# Antibody mutations against a peptidoglycan binding-like domain-containing protein from Chromatiaceae

Target sequence: MSQLIRTGSNGALVRDLQSVINLVQRPAPTLTVDGIFGPKTYAAVITFQGRSALKADGLVGPLTSRALVGAVLSMALPQLRTQPR

Starting antibody Fv, numbered sequentially along each chain: VH: DVQLQESGPSLVKPSQTLSLTCSVTGDSVTSDLWSWIRKFPGNRLEYMGYVLYDDVTYYNPSLKSRISITRDTSKNQYYLDLNSVTTEDTATYYCANDVGSYWGQGTLVTVSA VL: DIVLTQSPATLSVTPGNSVSLSCRASQSVGVLVHWYQQKSHESPRLLIKYASRLNSGIPSRFRGRGRGTRFRLSINSVETEDFGMYFCQQMMVDSVTFGGGTKLEIK

Predicted starting complex, target first:
Amino acid sequence: MSQLIRTGSNGALVRDLQSVINLVQRPAPTLTVDGIFGPKTYAAVITFQGRSALKADGLVGPLTSRALVGAVLSMALPQLRTQPR
Amino acid sequence: DVQLQESGPSLVKPSQTLSLTCSVTGDSVTSDLWSWIRKFPGNRLEYMGYVLYDDVTYYNPSLKSRISITRDTSKNQYYLDLNSVTTEDTATYYCANDVGSYWGQGTLVTVSA
Amino acid sequence: DIVLTQSPATLSVTPGNSVSLSCRASQSVGVLVHWYQQKSHESPRLLIKYASRLNSGIPSRFRGRGRGTRFRLSINSVETEDFGMYFCQQMMVDSVTFGGGTKLEIK
């Protein structure tokens, strides 16, 4: 059982990570959602960590995961404010 | 259709800097990870390093003090600079993308006095 | 740095027979292993990416498997065009290396 998601990880959690990064960071080019944590996914993670004032180590644990969730929620808030009155 | 083409000198003197260019057509140099690899006499491949978007780089530790890989997005090119070469740097040099789906044809560089 | 050990160094085979090539990593690389073929005077050709995914245009007689530290490339019913050098490569972020190669030659 993996304790962290990092270079060399694969599977559904990596696909979820890649999808969330694509959503919140919109890297160019977007990450292939292939479930394989390679150099491109690593670079996107350390960029996100740096922008979020986290340790930019490429390790996706509780702090990075919480920051990713927060980033998704921040995107959703403007849409909620556009509901009809 | 993606194509990569190495260019640069075929002969370099010891102690000089070896400088090579990879020209990329059919894709943007910003869209992938771009590598330099060399093949020594005797069929040994050595991964030299890569450059990625946001100028993230990796360098082979055996070359770390001598190597630089950079890119120029306006020319759609990326570059290898290898300082302080010796005859042991004689090899065929290749540029390639991330997974190695595309390779240049290779360029032989000879280091001799 | 992560060392890839390929074995055997040379493998002699009669066309039509099947072979299996080994690549062992000194520490886990997950599935971040690629296999290349290189014939004389040619650039390397990608066969298998991410341990087991066949590259487009590569015949289905090539198959890769493995994860972690042990990887194999299989060639079912070797054809005369298959002779040449075979390299494994691992591509972890902080280490990228090739194996020493296996020469596949006619018996």

Nothing here was measured: every structure and every effect on binding comes from a computational model.

## The heavy and light loops on either side of the site

In the starting design, heavy Tyr53 of CDR-H2 rests on the target's Ala43 and hydrogen-bonds to the backbone of its Lys40, while heavy Val56 grazes Ala43. Is mutating Tyr53 to Asn and Val56 to Thr likely to hurt the interaction?

Prediction: Yes, it likely does, and the model cannot place the mutant with confidence. Lost hydrophobic surface against the target's helix may be the cause, though either mutation could be responsible. The parent sequence, meaning the best design so far, stays unchanged.

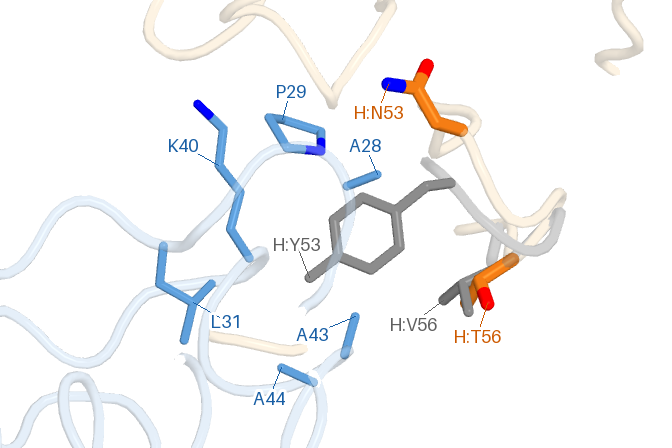
Heavy Tyr53 to Asn and Val56 to Thr, laid onto the parent's pose near the target's Lys40 and Ala43, with old side chains gray, new ones orange and target residues blue. In every panel, a dashed line is a polar contact in that particular model; the text counts only contacts that most of the models share.

Heavy Asp54 only brushes the target's Thr47, and light Val31 of CDR-L1 lies against the target's Asn10. Does a mutant with Asp54 to Asn and Val31 to Lys hold on more tightly?

Prediction: Seemingly yes, and it becomes the parent sequence. Asn54 hydrogen-bonds to Thr47 and Lys31 keeps the Asn10 contact, although heavy Asp98 stops packing against the target's Lys40. An amide can both donate and accept hydrogen bonds, which may suit a threonine, but this pair does not show which mutation helps.

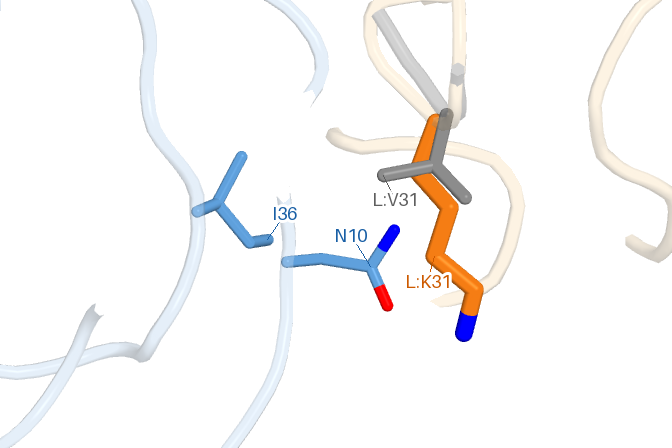
Light Val31 to Lys, with the target's Asn10 and Ile36.

Heavy Ser31 of CDR-H1 meets the target's Pro29, and light Tyr50 of CDR-L2 covers the target's Ile36. Does changing both to Leu improve binding?

Prediction: No, it makes binding much worse, and no reliable pose emerges. Leucine may crowd the serine's place, or fail to replace the broad face of the tyrosine ring; the two effects cannot be separated.

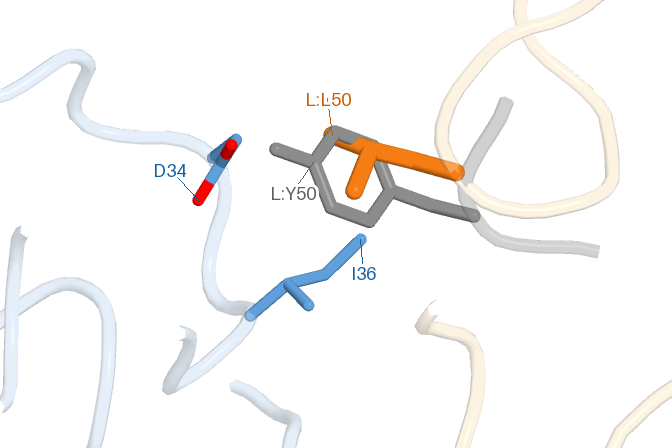
Light Tyr50 to Leu, with the target's Asp34 and Ile36.

Light Val93 of CDR-L3 nestles among the target's Thr7, Pro39 and Tyr42. Would Val93 to Tyr harm the interaction?

Prediction: Yes, probably severely. The model finds no convincing arrangement for the complex, which suggests that a space suited to a compact valine cannot take a large ring.

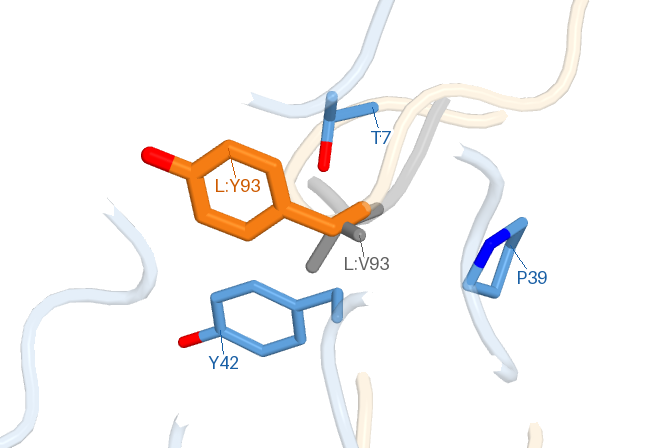
Light Val93 to Tyr, with the target's Thr7, Pro39 and Tyr42.

## Around the target's Thr47, Thr7 and Ile36

Heavy Asn54 hydrogen-bonds to the target's Thr47, and light Met92 leans on the target's Thr7. Does the mutant with Asn54 to Gln and Met92 to Ile grip more firmly?

Prediction: Seemingly not; its grip loosens. Both contacts survive, and new hydrogen bonds even join heavy Tyr53 to the backbone of the target's Ala44 and the backbone of light Val93 to Thr7. The contacts therefore do not explain the decline.

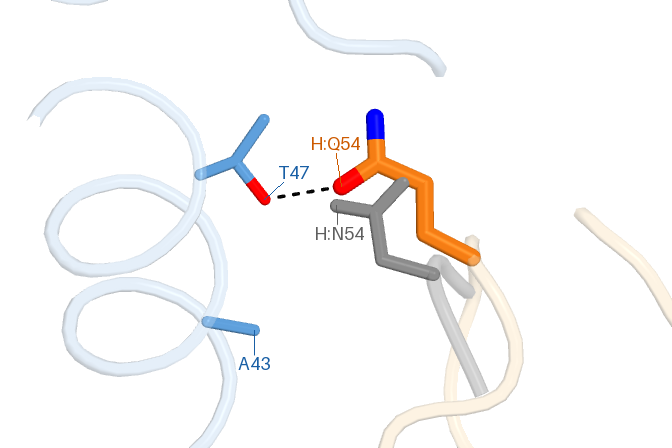
Heavy Asn54 to Gln, with the target's Ala43 and Thr47.

Light Arg53 of CDR-L2 makes only glancing contact with the target's Asp34. Does Arg53 to Lys improve binding?

Prediction: No, it is roughly neutral, so the parent keeps arginine. Lysine skims the target's Asp34 and Ile36, and heavy Tyr53 gains a hydrogen bond to the backbone of the target's Ala44. Keeping a positive charge near the aspartate may be enough here.

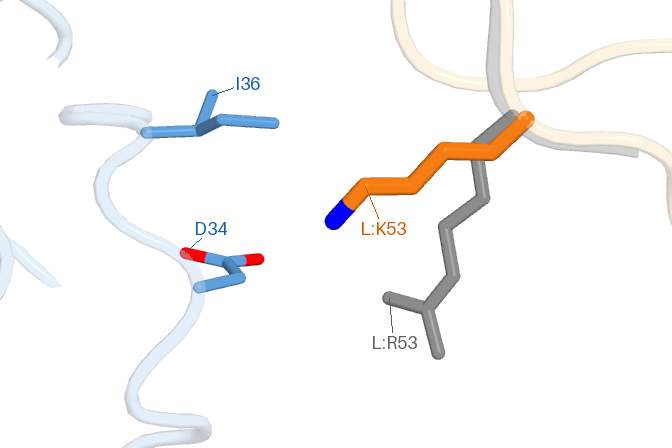
Light Arg53 to Lys, with the target's Asp34 and Ile36.

Light Met92 still sits against the target's Thr7. Is Met92 to Leu, on its own, likely to weaken the interaction?

Prediction: Yes, it likely weakens it, and the pose becomes uncertain. Leucine is branched, like the isoleucine in the earlier double mutant, so methionine's slender, flexible chain may fit this target loop better.

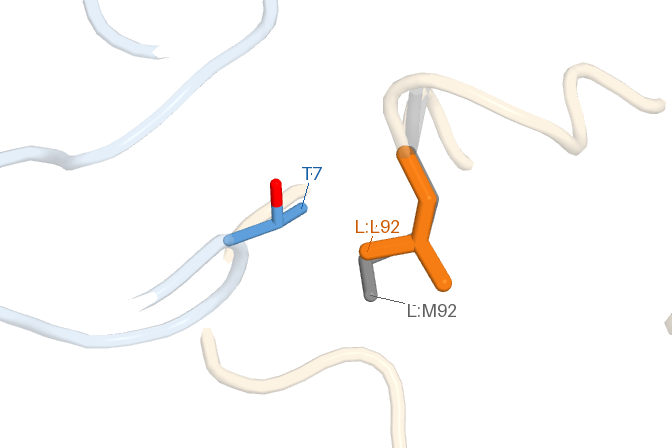
Light Met92 to Leu, with the target's Thr7.

Heavy Tyr53 touches the target's Pro29 and Ala43 and hydrogen-bonds to its Lys40 backbone, while light Leu32 lies over the target's Gly38. Does combining Tyr53 to Ala with Leu32 to Ile tighten the hold?

Prediction: Apparently not; the hold slackens. Ala53 retains only Pro29, and Ile32 shifts to the target's Ile36. Heavy Tyr50 gains contact with the target's Pro39 as light Met91 loses it, and heavy Asp98 packs against Lys40 again. Both mutants lacking the Tyr53 ring fare worse, hinting that it matters, but each carries a second mutation.

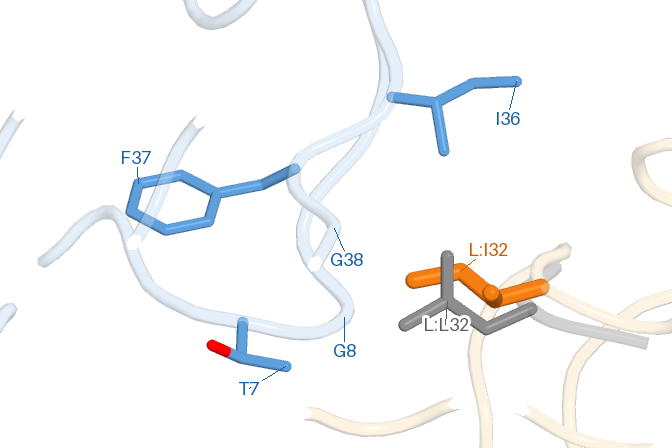
Light Leu32 to Ile, with the target's Ile36, Phe37 and Gly38.

Heavy Asn54 has its hydrogen bond to the target's Thr47, whereas light Asn55 of CDR-L2 has no lasting contact with the target. Do Asn54 to Ser and Asn55 to Gln together improve binding?

Prediction: No, they make it worse, leaving no dependable pose. Asparagine may have a favorable reach, with serine shorter and glutamine longer, but neither replacement was tried alone.

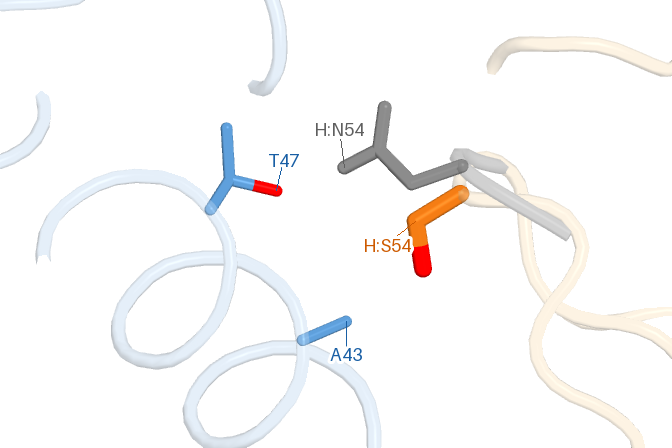
Heavy Asn54 to Ser, with the target's Ala43 and Thr47.

## Near the target's Asn10, Pro39 and Pro29

Light Lys31 lies along the target's Asn10. Could you say whether Lys31 to Tyr is likely to hurt the interaction?

Prediction: Yes, it likely hurts, and the model is unsure where the mutant sits. A rigid, neutral ring may suit this polar loop less well than a flexible, charged chain.

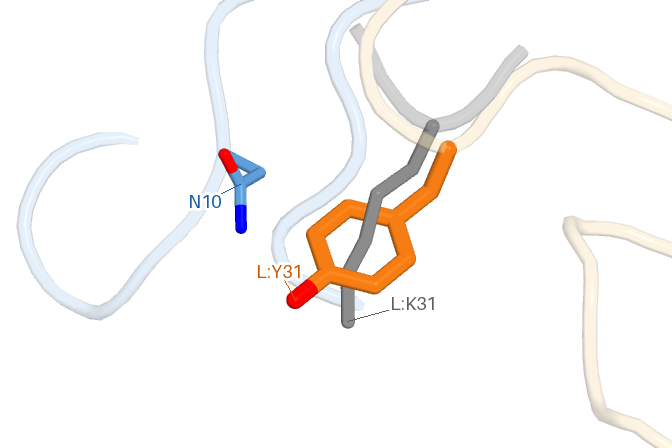
Light Lys31 to Tyr, with the target's Asn10.

Light Met91 of CDR-L3 presses against the target's Pro39. Does the Met91 to His mutant hold the target more tightly?

Prediction: Seemingly yes, and His91 joins the parent sequence. Histidine only grazes Pro39, while heavy Asp98 of CDR-H3 regains its packing against the target's Lys40. The benefit may be indirect, with the shorter side chain letting neighboring loops settle around that lysine.

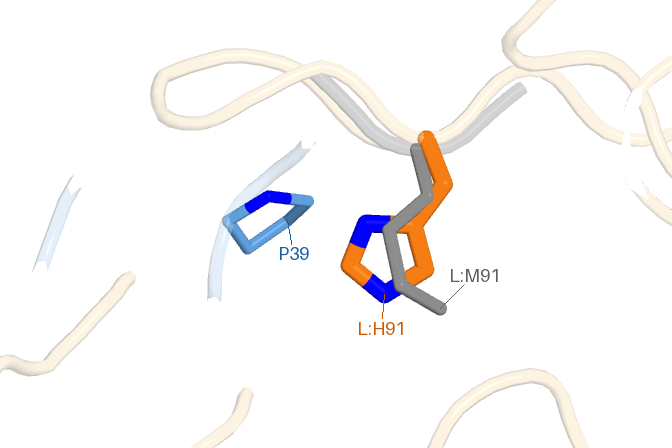
Light Met91 to His, with the target's Pro39.

In this parent, heavy Ser31 just brushes the target's Ala28 and Pro29. Does Ser31 to Asp improve binding?

Prediction: No, it makes little difference, and serine stays. Aspartate makes the same faint contacts, while heavy Leu52 loses its packing on the target's Ala43. This edge of the interface seems to tolerate a small polar residue without rewarding a negative charge.

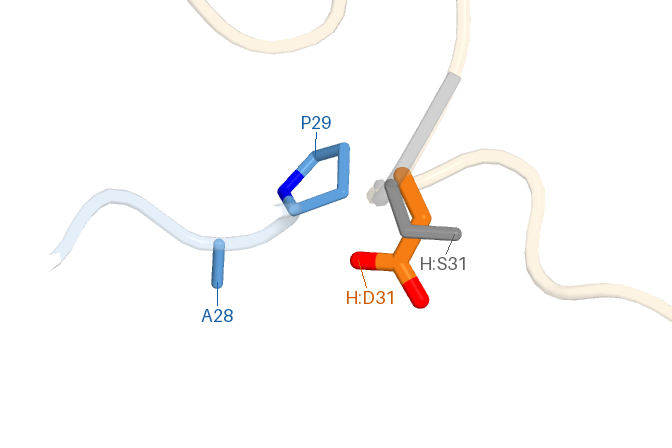
Heavy Ser31 to Asp, with the target's Ala28 and Pro29.

Light Lys31 continues to rest on the target's Asn10. Is Lys31 to Ser likely to damage the interaction?

Prediction: Yes, probably. Serine scarcely reaches the target's Gly8 and Asn10, and light Arg53 trades the salt bridge it makes with the target's Asp34 in the current parent for packing on Ile36. Lysine's length or charge may help position this side of the antibody.

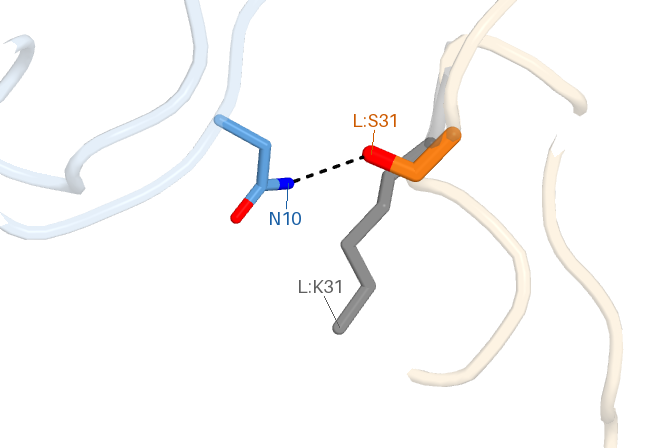
Light Lys31 to Ser, with the target's Asn10.

## The target's helix and its flanking loops

Heavy Ser31 remains in faint contact with the target's Ala28 and Pro29. Does the Ser31 to Val mutant cling more tightly?

Prediction: Seemingly not; its grip weakens. Valine does pack against Pro29, but heavy Asn54 loses its hydrogen bond to the target's Thr47. Hydrophobic bulk here may nudge CDR-H2 out of position, which would also fit the earlier double mutant containing leucine.

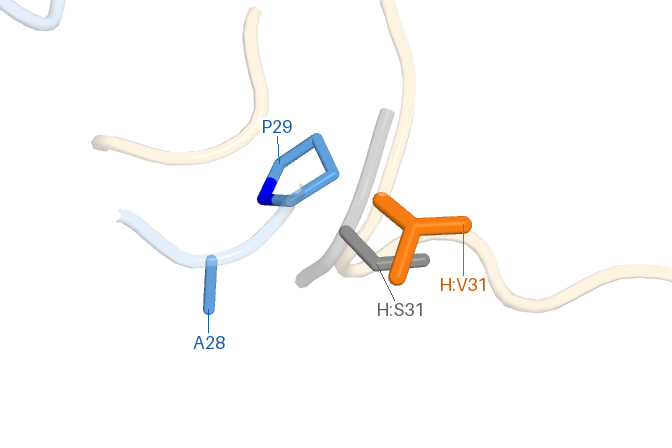
Heavy Ser31 to Val, with the target's Ala28 and Pro29.

Light Val93 still fits between the target's Thr7, Pro39 and Tyr42. Does Val93 to Met improve binding?

Prediction: No, it makes binding far worse, with no trustworthy pose. Methionine is flexible and hydrophobic yet fares badly, as tyrosine did, so size and shape appear to be the constraint.

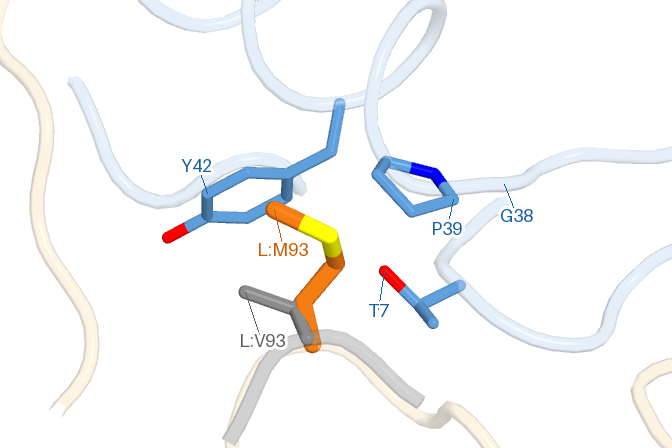
Light Val93 to Met, with the target's Thr7, Gly38, Pro39 and Tyr42.

Light Lys31, beside the target's Asn10, was valine in the starting design. Would Lys31 to Val hurt the interaction now?

Prediction: Yes, it likely would. Valine keeps the Asn10 contact and light Leu32 picks up the target's Gly8, but light Arg53 again swaps its salt bridge with the target's Asp34 for packing on Ile36. This single reversal suggests that lysine contributes in its own right, perhaps by supporting that neighboring charge pair.

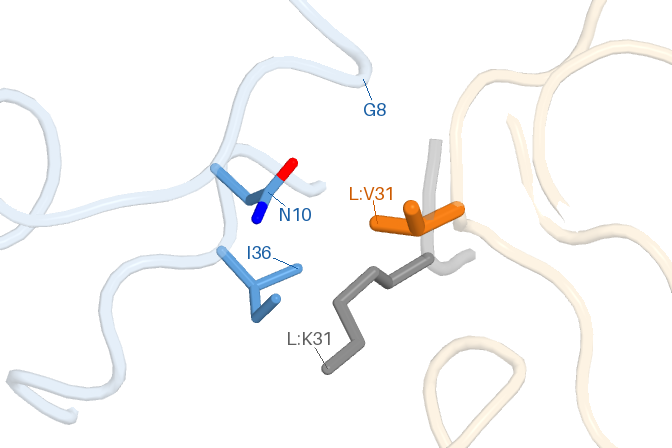
Light Lys31 to Val, with the target's Gly8, Asn10 and Ile36.

Heavy Asp55 of CDR-H2 makes no consistent contact with the target. Does the Asp55 to Val mutant hold on more tightly?

Prediction: Seemingly yes, by a large margin, and it becomes the parent sequence. Valine packs against the target's Ala43 and Ile46, while heavy Leu52 gains contact with the target's Lys40 and heavy Val56 with its Tyr42. Heavy Leu33 leaves the target's Pro39, and heavy Tyr53 and Asn54 lose hydrogen bonds to the target's backbone at Lys40 and Ala43, respectively. Covering a nonpolar helix face, where a carboxylate would be costly to bury, probably outweighs those losses.

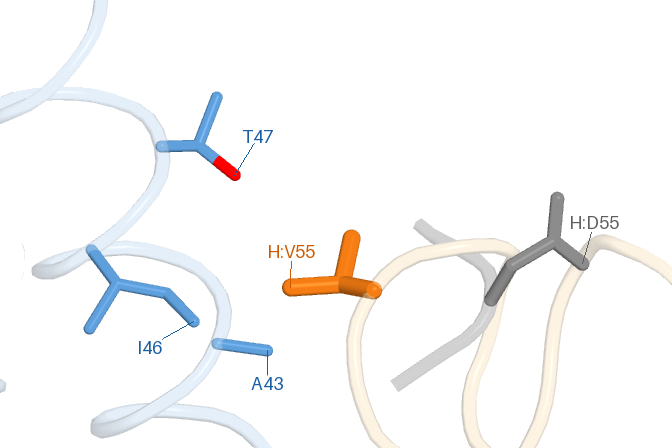
Heavy Asp55 to Val, with the target's Ala43, Ile46 and Thr47.

## The whole interface

The best design carries heavy Asp54 to Asn and Asp55 to Val, with light Val31 to Lys and Met91 to His. It has a confidently modelled interface and is predicted to bind far better than the starting design.

Final sequence: VH: DVQLQESGPSLVKPSQTLSLTCSVTGDSVTSDLWSWIRKFPGNRLEYMGYVLYNVVTYYNPSLKSRISITRDTSKNQYYLDLNSVTTEDTATYYCANDVGSYWGQGTLVTVSA VL: DIVLTQSPATLSVTPGNSVSLSCRASQSVGKLVHWYQQKSHESPRLLIKYASRLNSGIPSRFRGRGRGTRFRLSINSVETEDFGMYFCQQHMVDSVTFGGGTKLEIK

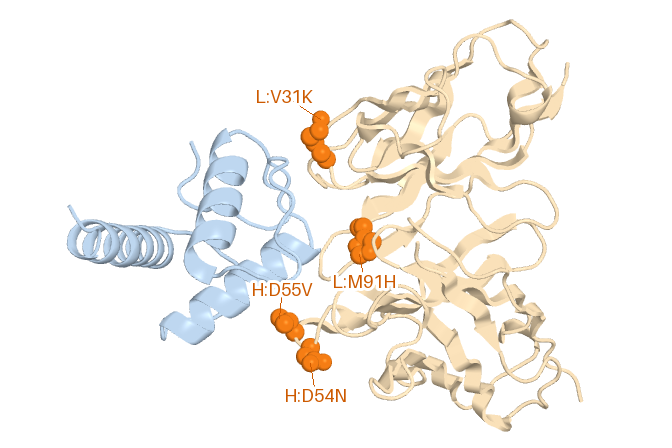
The whole final complex, with the target pale blue, the antibody pale orange and the side chains that differ from the start as orange spheres.

The predictions favor hydrophobic cover for the target's helical Pro39, Tyr42, Ala43 and Ile46, supplied by heavy Leu52, Tyr53, Val55 and Val56 together with light Val93. Valine at heavy 55 brings the largest predicted gain, and light 93 appears to need an equally compact side chain.

Around this patch, the modelled interface pairs opposite charges: heavy Asp32 and Asp98 with the target's Lys40, and light Arg53 with its Asp34. The target's Asn10 takes a hydrogen bond from light framework Arg67 and packs against light 31, where long, positive lysine is preferred. Light Tyr50, Leu32 and Met92 cover the target's Ile36, Gly38 and Thr7, respectively. Histidine at light 91 is favored despite little direct contact; the case for asparagine at heavy 54 is weaker, since it was never changed alone and has no firm contact in the final model.

The predictions argue against larger residues at light 93, branched ones at light 92, hydrophobic ones at heavy 31 and aspartate at heavy 55. More tentatively, they discourage removing the rings of heavy Tyr53 and light Tyr50.